# Fitting a minibinder to a YokU family protein

The starting design is an 89-residue minibinder that lays one of its strands alongside a strand of the target, a YokU family protein from Bacillaceae. Everything here, structures and outcomes alike, comes from structure prediction and has not been tested by experiment.

Target: MQCKWCNSVNAFDSLEPAYWELPDGTRAVEMKDVPSIKCPDCDMVYIEEDMIEKIETHLMLINTKNLGATFTFKEFMDQPTLLKKNYFALNENS

Starting design: GRTYLVPSRARAAAGQPDPDLEARNIIIDIRDGRARVQAEIDGKLFVTPWRRIAERLRRALEDGRRVLRIRIFGLEFEAYVRDVRVIDN

Backbone model:
Amino acid sequence: MQCKWCNSVNAFDSLEPAYWELPDGTRAVEMKDVPSIKCPDCDMVYIEEDMIEKIETHLMLINTKNLGATFTFKEFMDQPTLLKKNYFALNENS
Amino acid sequence: GRTYLVPSRARAAAGQPDPDLEARNIIIDIRDGRARVQAEIDGKLFVTPWRRIAERLRRALEDGRRVLRIRIFGLEFEAYVRDVRVIDN
Repeated sequence: MQCKWCNSVNAFDSLEPAYWELPDGTRAVEMKDVPSIKCPDCDMVYIEEDMIEKIETHLMLINTKNLGATFTFKEFMDQPTLLKKNYFALNENS
Repeated sequence: GRTYLVPSRARAAAGQPDPDLEARNIIIDIRDGRARVQAEIDGKLFVTPWRRIAERLRRALEDGRRVLRIRIFGLEFEAYVRDVRVIDN
């Protein structure tokens, strides 16, 4: 695939650890095995925008207390979302 | 949306706890008046949440003639704007 930094066609999918600052700024978490892009020609490693958005959206939908400070991407994505349980709570302030 | 790639290494700003730290592979995504940063610091990837873009950062990116000050996990880094590449969407 094409590297966004150097336009090499040799970039490849990799799994990388990444540190994520939580939206409230109070703490960070380490997420292991995050789907990432690595380029062998310029040594850049990065997470695609769509994947970051997916992770950030999921962070807003789950209770992170059950995950602790370090967890894998799979454990993170396997957390049940709060939207099903919060559906009726959205109507409380009518 | 717009993505800025900062190809040069950003040095820790003056007064930081570890003045020898550098950030590389800096990507700044801008959307709806907010910015999100990913970077490599000390061989590790860091991703910030979306935050309202600071006026000084917005002006620096638009002018193309200033030093960028980029905050990542409470640390400030400086890079020259002149080397920044833009990807429009």

The binder's Leu45 and Val47 make backbone hydrogen bonds to the target's Tyr19 and Glu21, and its Phe73 packs against the same stretch. Elsewhere, binder Leu5, Pro7 and Ile27 gather around the target's Trp5, while Arg31 and Arg36 form salt bridges with target glutamates. Each new design is compared with the working design, the best so far.

## The rim and the loops

What happens if binder Ile26 to Leu is combined with Asn89 to Ser? The pair is predicted to be harmless, bringing no real change, and is not kept. Before and after, these positions only graze the target's Trp5 and Glu49, respectively, so little seems to be at stake.

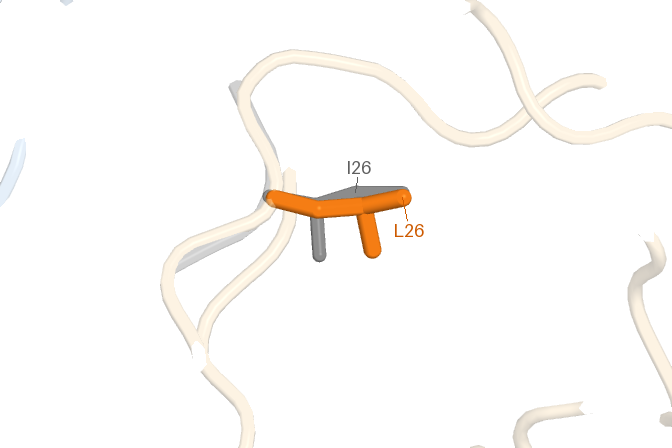
Binder Ile26 to Leu, with no target residue near enough to draw; close-ups show old side chains in gray, new ones in orange and target residues in blue. Dashes in these pictures mark polar contacts in a single prediction; some don't hold up in repeat predictions, and the text doesn't count them.

How does the binder take Arg31 to Lys with Phe73 to Tyr? This too is predicted to be harmless, and the working design stays. Lys31 loses the salt bridge to the target's Glu53. Tyr73 gives up target Tyr19 and Trp20, but still packs against Glu21 and Ala28, adds Arg27 and makes a backbone hydrogen bond to Glu21. An aromatic ring apparently has more than one way to sit here.

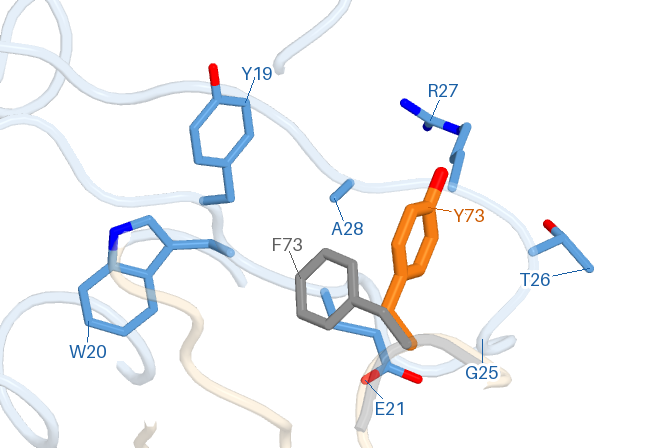
Binder Phe73 to Tyr, near target Tyr19, Trp20, Glu21, Arg27 and Ala28.

What about the binder loop substitutions Asn25 to Ala and Pro49 to Ser? Together they are predicted to be helpful, and this becomes the working design. Ala25 leaves the target's Met44 and brushes Trp5. Pro49 rested on target Glu21 and Pro23, whereas Ser49 hydrogen-bonds to Glu56, and binder Arg24 now reaches the backbone of target Cys42 and Asp43. A hydrogen-bond donor may suit these acidic surroundings, though neither substitution is tested alone.

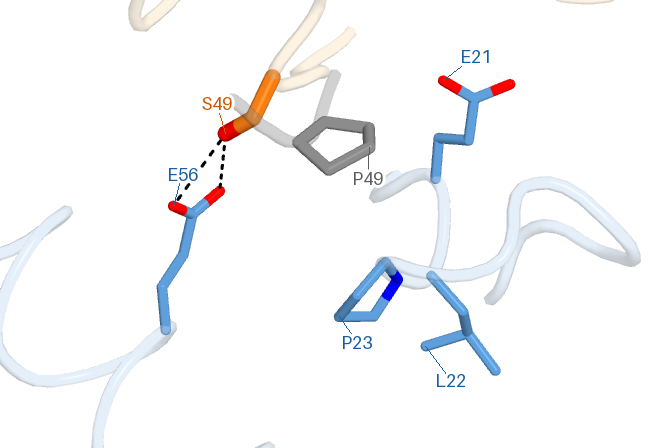
Binder Pro49 to Ser, near target Glu21, Leu22, Pro23 and Glu56.

## The paired strands and their flanks

What follows from binder Gln38 to Glu with Leu45 to Tyr? The prediction is strongly harmful. Gln38 packed against target Tyr46 and hydrogen-bonded to the backbone of Ile47; Glu38, lacking the amide donor, forms a salt bridge with target Lys4 instead. Tyr45 keeps leucine's contacts and reaches target Trp5, but the binder shifts and its Leu5 and Pro7 come off that tryptophan. The new contacts may come at the expense of the overall fit.

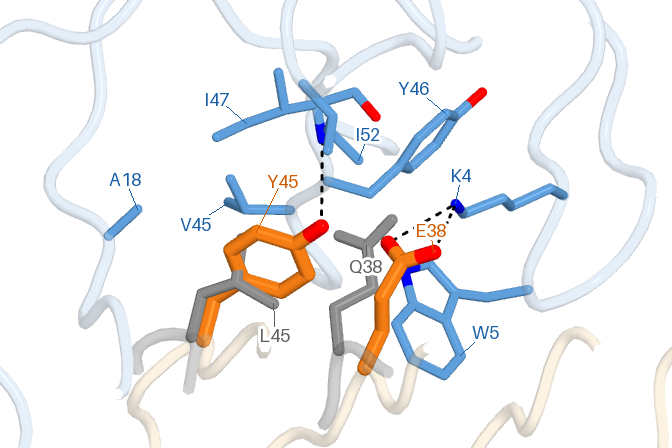
Binder Leu45 to Tyr and Gln38 to Glu, near target Lys4, Trp5, Val45, Tyr46 and Ile47.

Suppose the binder takes Pro7 to Asp and Val47 to Gln? These are predicted to be helpful, and both enter the working design. Gln47 keeps the strand pairing and the packing on target Trp20, and its longer side chain also reaches Ile52. Asp7 only skims target Trp5, where proline packed, but binder Ala25 and Ile27 settle against that ring. Either substitution could account for the gain.

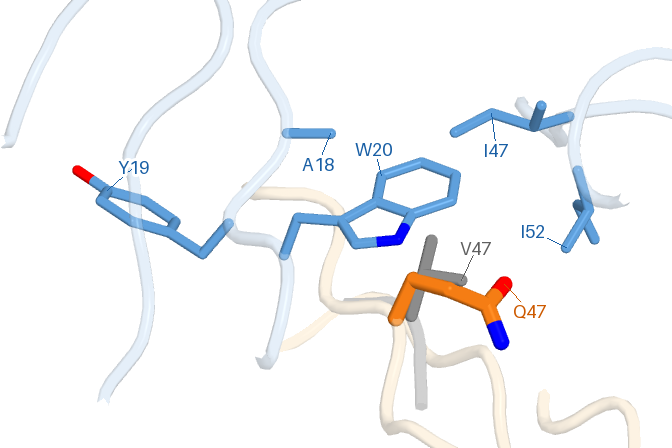
Binder Val47 to Gln, near target Tyr19, Trp20, Ile47 and Ile52.

How do binder Thr3 to Glu and Asp7 to Leu fare? They are predicted to be very harmful. Position 3 loses its faint contact with target Glu49, perhaps through charge repulsion. Leu7 only grazes target Lys4 and Trp5, while binder Leu5, Ala25 and Ile27 all lose their packing on Trp5.

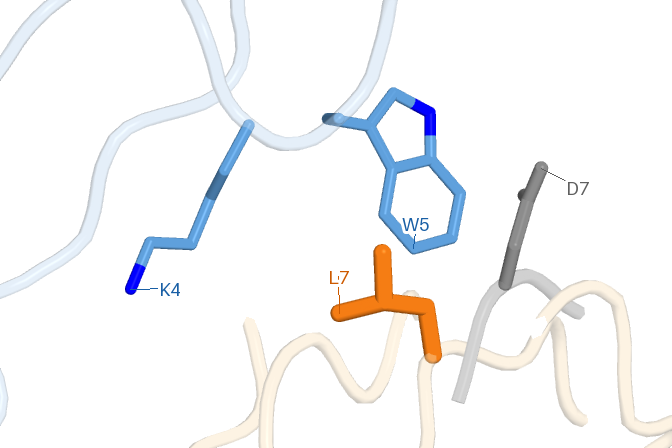
Binder Asp7 to Leu, near target Lys4 and Trp5, with the old binder overlaid on the new pose.

What does the binder's pairing strand make of Lys44 to Tyr and Leu45 to Met? The combination is predicted to be highly harmful. Tyr44 still lies against target Tyr19, and Met45 keeps leucine's contacts while adding target Glu16 and Tyr46. Yet binder Ala25 and Ile27 leave target Trp5, so extra local packing may be disturbing the fit farther away.

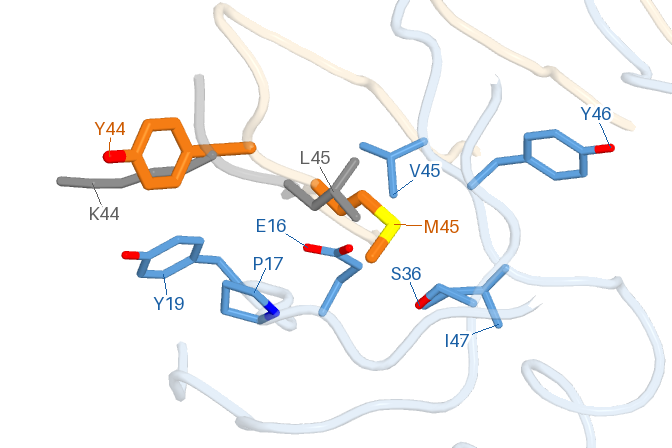
Binder Leu45 to Met and Lys44 to Tyr, near target Glu16, Tyr19, Val45, Tyr46 and Ile47.

And binder Arg51 to Phe with Phe73 to Lys? A large harmful effect is predicted. Phe51 replaces neither arginine's salt bridge to target Glu21 nor its hydrogen bond to the backbone of Gly25. Lys73 only brushes target Glu21 and Ala28, where the ring packed broadly. Both losses plausibly loosen this end of the interface.

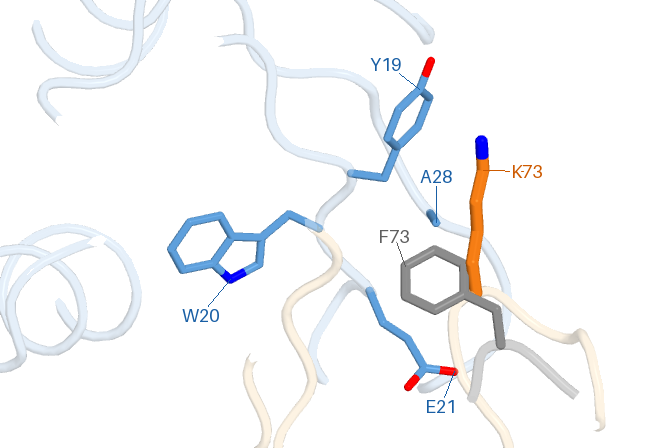
Binder Phe73 to Lys, near target Tyr19, Trp20, Glu21 and Ala28.

## Beside the target's glutamates

What does binder Thr3 to Ile do alone? It is predicted to be severely harmful, leaving no reliable placement on the target. Threonine only grazes target Glu49, so the contacts do not explain this.

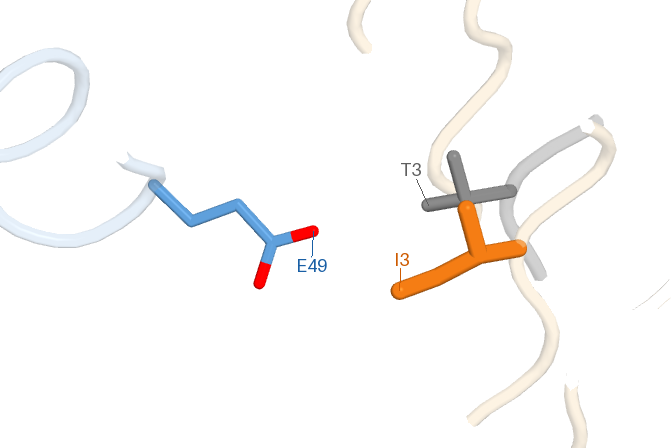
Binder Thr3 to Ile, near target Glu49.

What if binder Arg31 to Leu accompanies Asn89 to Tyr? The design is predicted to be very harmful, with its position on the target uncertain. Leucine cannot form the salt bridge to target Glu53, but the earlier Lys31 design lost that bridge without penalty. Losing the positive charge altogether, or adding bulk near target Glu49 at position 89, may matter more.

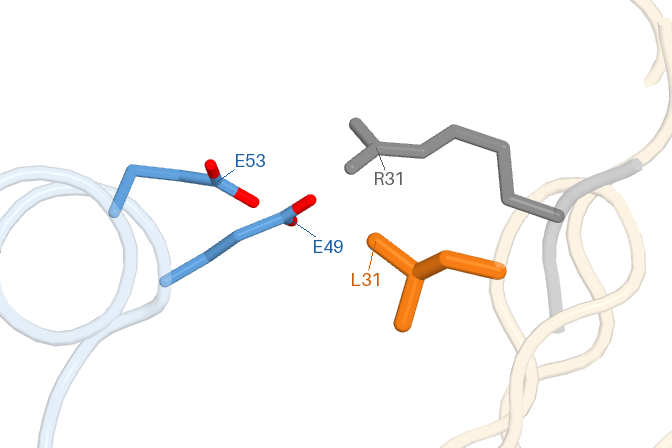
Binder Arg31 to Leu, near target Glu49 and Glu53, with the variant overlaid on the earlier pose.

## Around the target's Tyr19

How does binder Phe73 to Asn fare by itself? The prediction is sharply harmful. Asn73 touches target Ala28 and makes a backbone hydrogen bond to Glu21, but no longer packs against Tyr19, Trp20 or Glu21. Binder Ser49 also loses the hydrogen bonds it makes to Glu21 in the working design. Since tyrosine was tolerated, a large ring against Glu21 seems to be what counts.

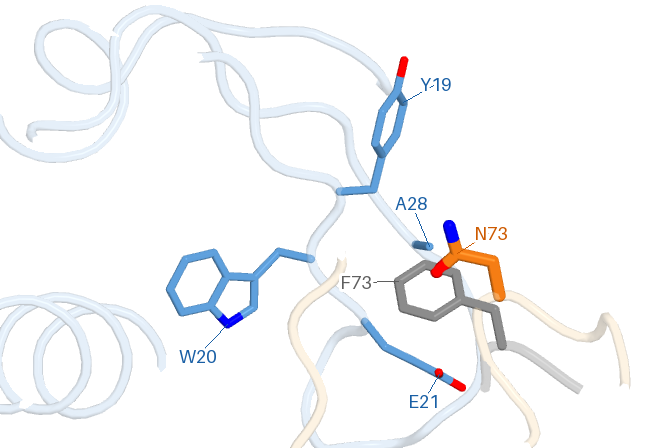
Binder Phe73 to Asn, near target Tyr19, Trp20, Glu21 and Ala28.

What comes of binder Phe46 to His? It is predicted to be helpful and joins the working design. Both rings pack against target Tyr19, so the contacts offer no explanation; a smaller, more polar ring may simply fit better.

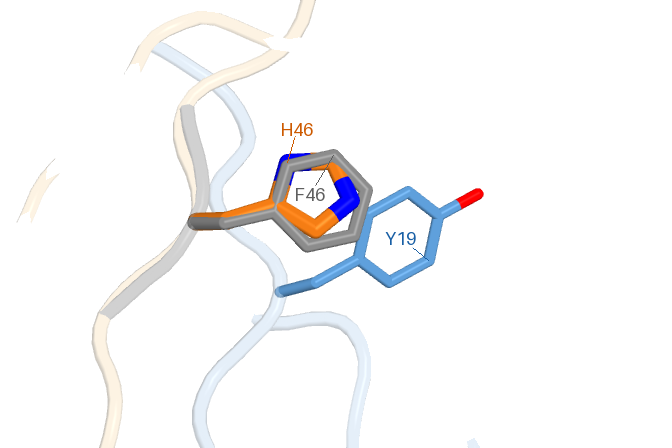
Binder Phe46 to His, near target Tyr19.

## The Trp5 patch and the central sheet

What is the effect of binder Arg85 to Tyr? It is predicted to be severely harmful, and the binder has no dependable placement. Arginine hydrogen-bonds to target Asn7 and the backbone of Lys4. A rigid tyrosine with a single hydroxyl probably cannot do that job.

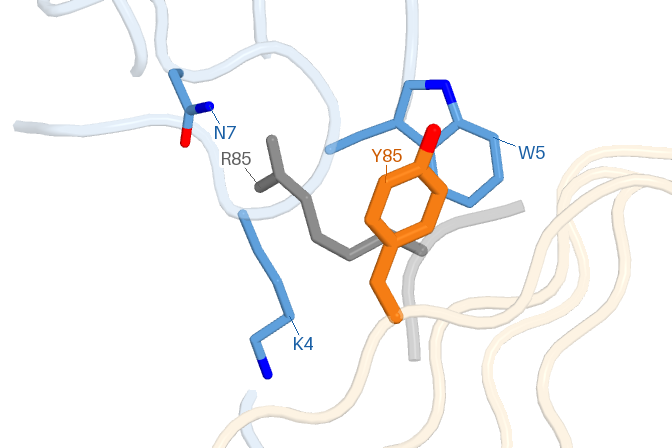
Binder Arg85 to Tyr, near target Lys4, Trp5 and Asn7.

How about binder Leu5 to Ala with Glu40 to Val? These are predicted to be very harmful. Ala5 still meets target Trp5 but no longer reaches Lys4, and binder Ile27 comes off Trp5. Position 40 only skims target Val45 either way. Thinner packing around the tryptophan is one possible cause.

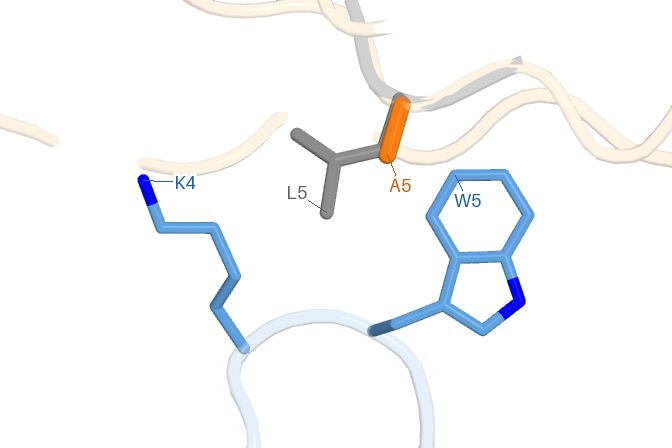
Binder Leu5 to Ala, near target Lys4 and Trp5.

What happens with binder Leu5 to Met and Gln47 to Met? The outcome is predicted to be strongly harmful. Both methionines keep the old contacts, and Met47 adds target Ile47, but binder Ala25 and Ile27 leave target Trp5. Shape may matter more here than added hydrophobic surface.

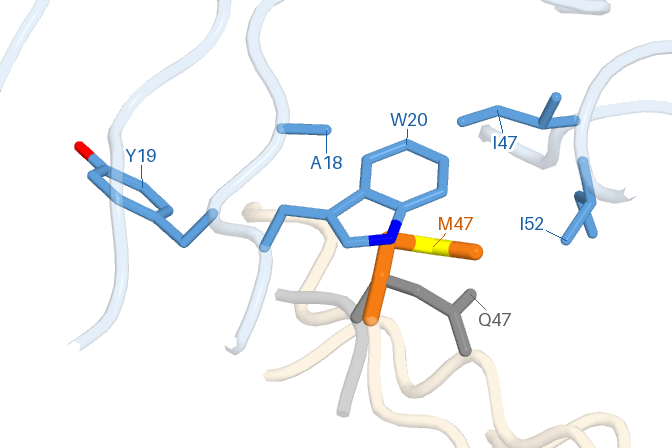
Binder Gln47 to Met, near target Tyr19, Trp20, Ile47 and Ile52.

What about binder Asp7 to Ala alone? A large harmful effect is predicted, with no trustworthy binding arrangement. Aspartate only brushes target Trp5 and Met44, too little to explain the result. It might instead help shape the binder locally.

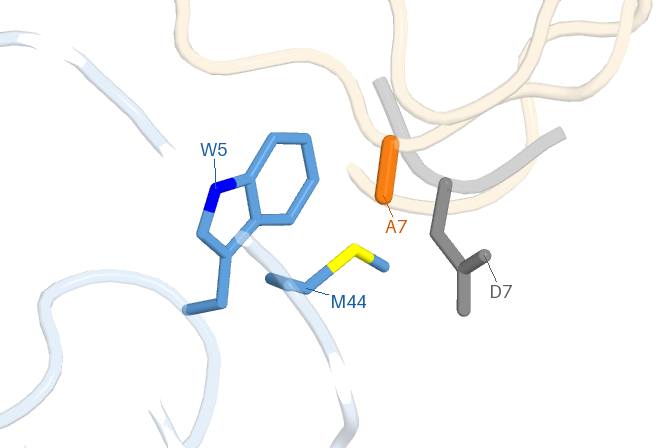
Binder Asp7 to Ala, near target Trp5 and Met44, with the variant overlaid on the earlier pose.

And binder Asp7 to Leu with Lys44 to Val? The pair is predicted to be highly harmful. Leu7 makes no lasting target contact, and Val44 packs against target Tyr19 without lysine's hydrogen bond. The binder shifts, taking Ala25 and Ile27 off target Trp5. Losing Asp7 could be enough, given the alanine result.

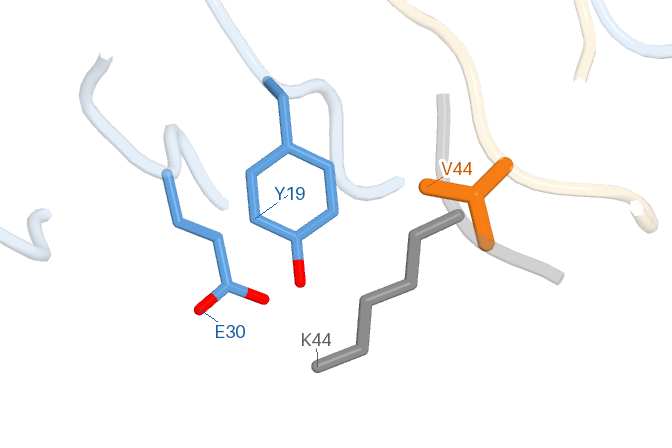
Binder Lys44 to Val, near target Tyr19 and Glu30.

How do binder Ile27 to Met and Gln38 to Ile turn out? They are predicted to be very harmful, leaving the binder's placement uncertain. Ile27 packed against target Trp5, and isoleucine at 38 cannot donate glutamine's hydrogen bond to the backbone of target Ile47. Either change may be responsible.

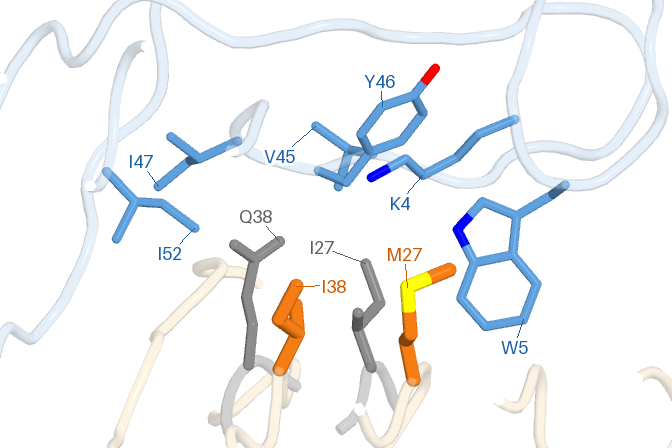
Binder Gln38 to Ile and Ile27 to Met, near target Trp5, Tyr46 and Ile47, with the variant overlaid on the earlier pose.

What results from binder Ile27 to Leu with Arg51 to Pro? The prediction is severely harmful, again without a reliable placement. Leucine changes the branching of a side chain that rested on target Trp5. Proline cannot form the salt bridge to target Glu21 and may also constrain the loop.

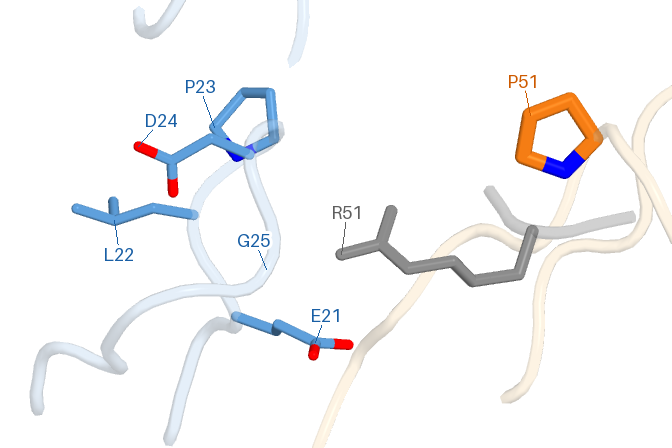
Binder Arg51 to Pro, near target Glu21, Pro23, Asp24 and Gly25.

## What the target wants

The best design carries Pro7 to Asp, Asn25 to Ala, Phe46 to His, Val47 to Gln and Pro49 to Ser. It is predicted to be far better than the start, with a confidently modelled interface.

Final design: GRTYLVDSRARAAAGQPDPDLEARAIIIDIRDGRARVQAEIDGKLHQTSWRRIAERLRRALEDGRRVLRIRIFGLEFEAYVRDVRVIDN

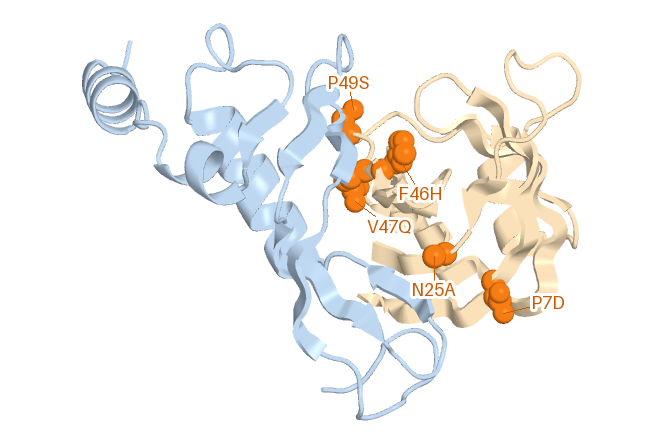
The final complex, with the target in pale blue, the binder in pale orange and side chains that differ from the start as orange spheres.

The predictions favor a binder strand paired with the target's Tyr19 and Glu21, carrying leucine at 45, histidine at 46 and glutamine at 47, with an aromatic ring nearby at 73. They favor compact nonpolar packing around target Trp5, supplied by binder Leu5, Ala25 and Ile27.

Around this core, the favored binder side chains are hydrogen-bond donors and positive charges: Arg85 for target Lys4 and Asn7, Gln38 for the backbone of target Ile47, Lys44 for target Tyr19, Ser49 and Arg51 for target Glu21, and Arg31 and Arg36 for target Glu53. Support is firmest for binder positions changed alone: 46, 73 and 85, along with Thr3 and Asp7, which matter despite their faint contacts.

The predictions argue against removing the ring at 73, swapping these polar residues for hydrophobic ones, and adding packing that draws the binder away from the target's Trp5.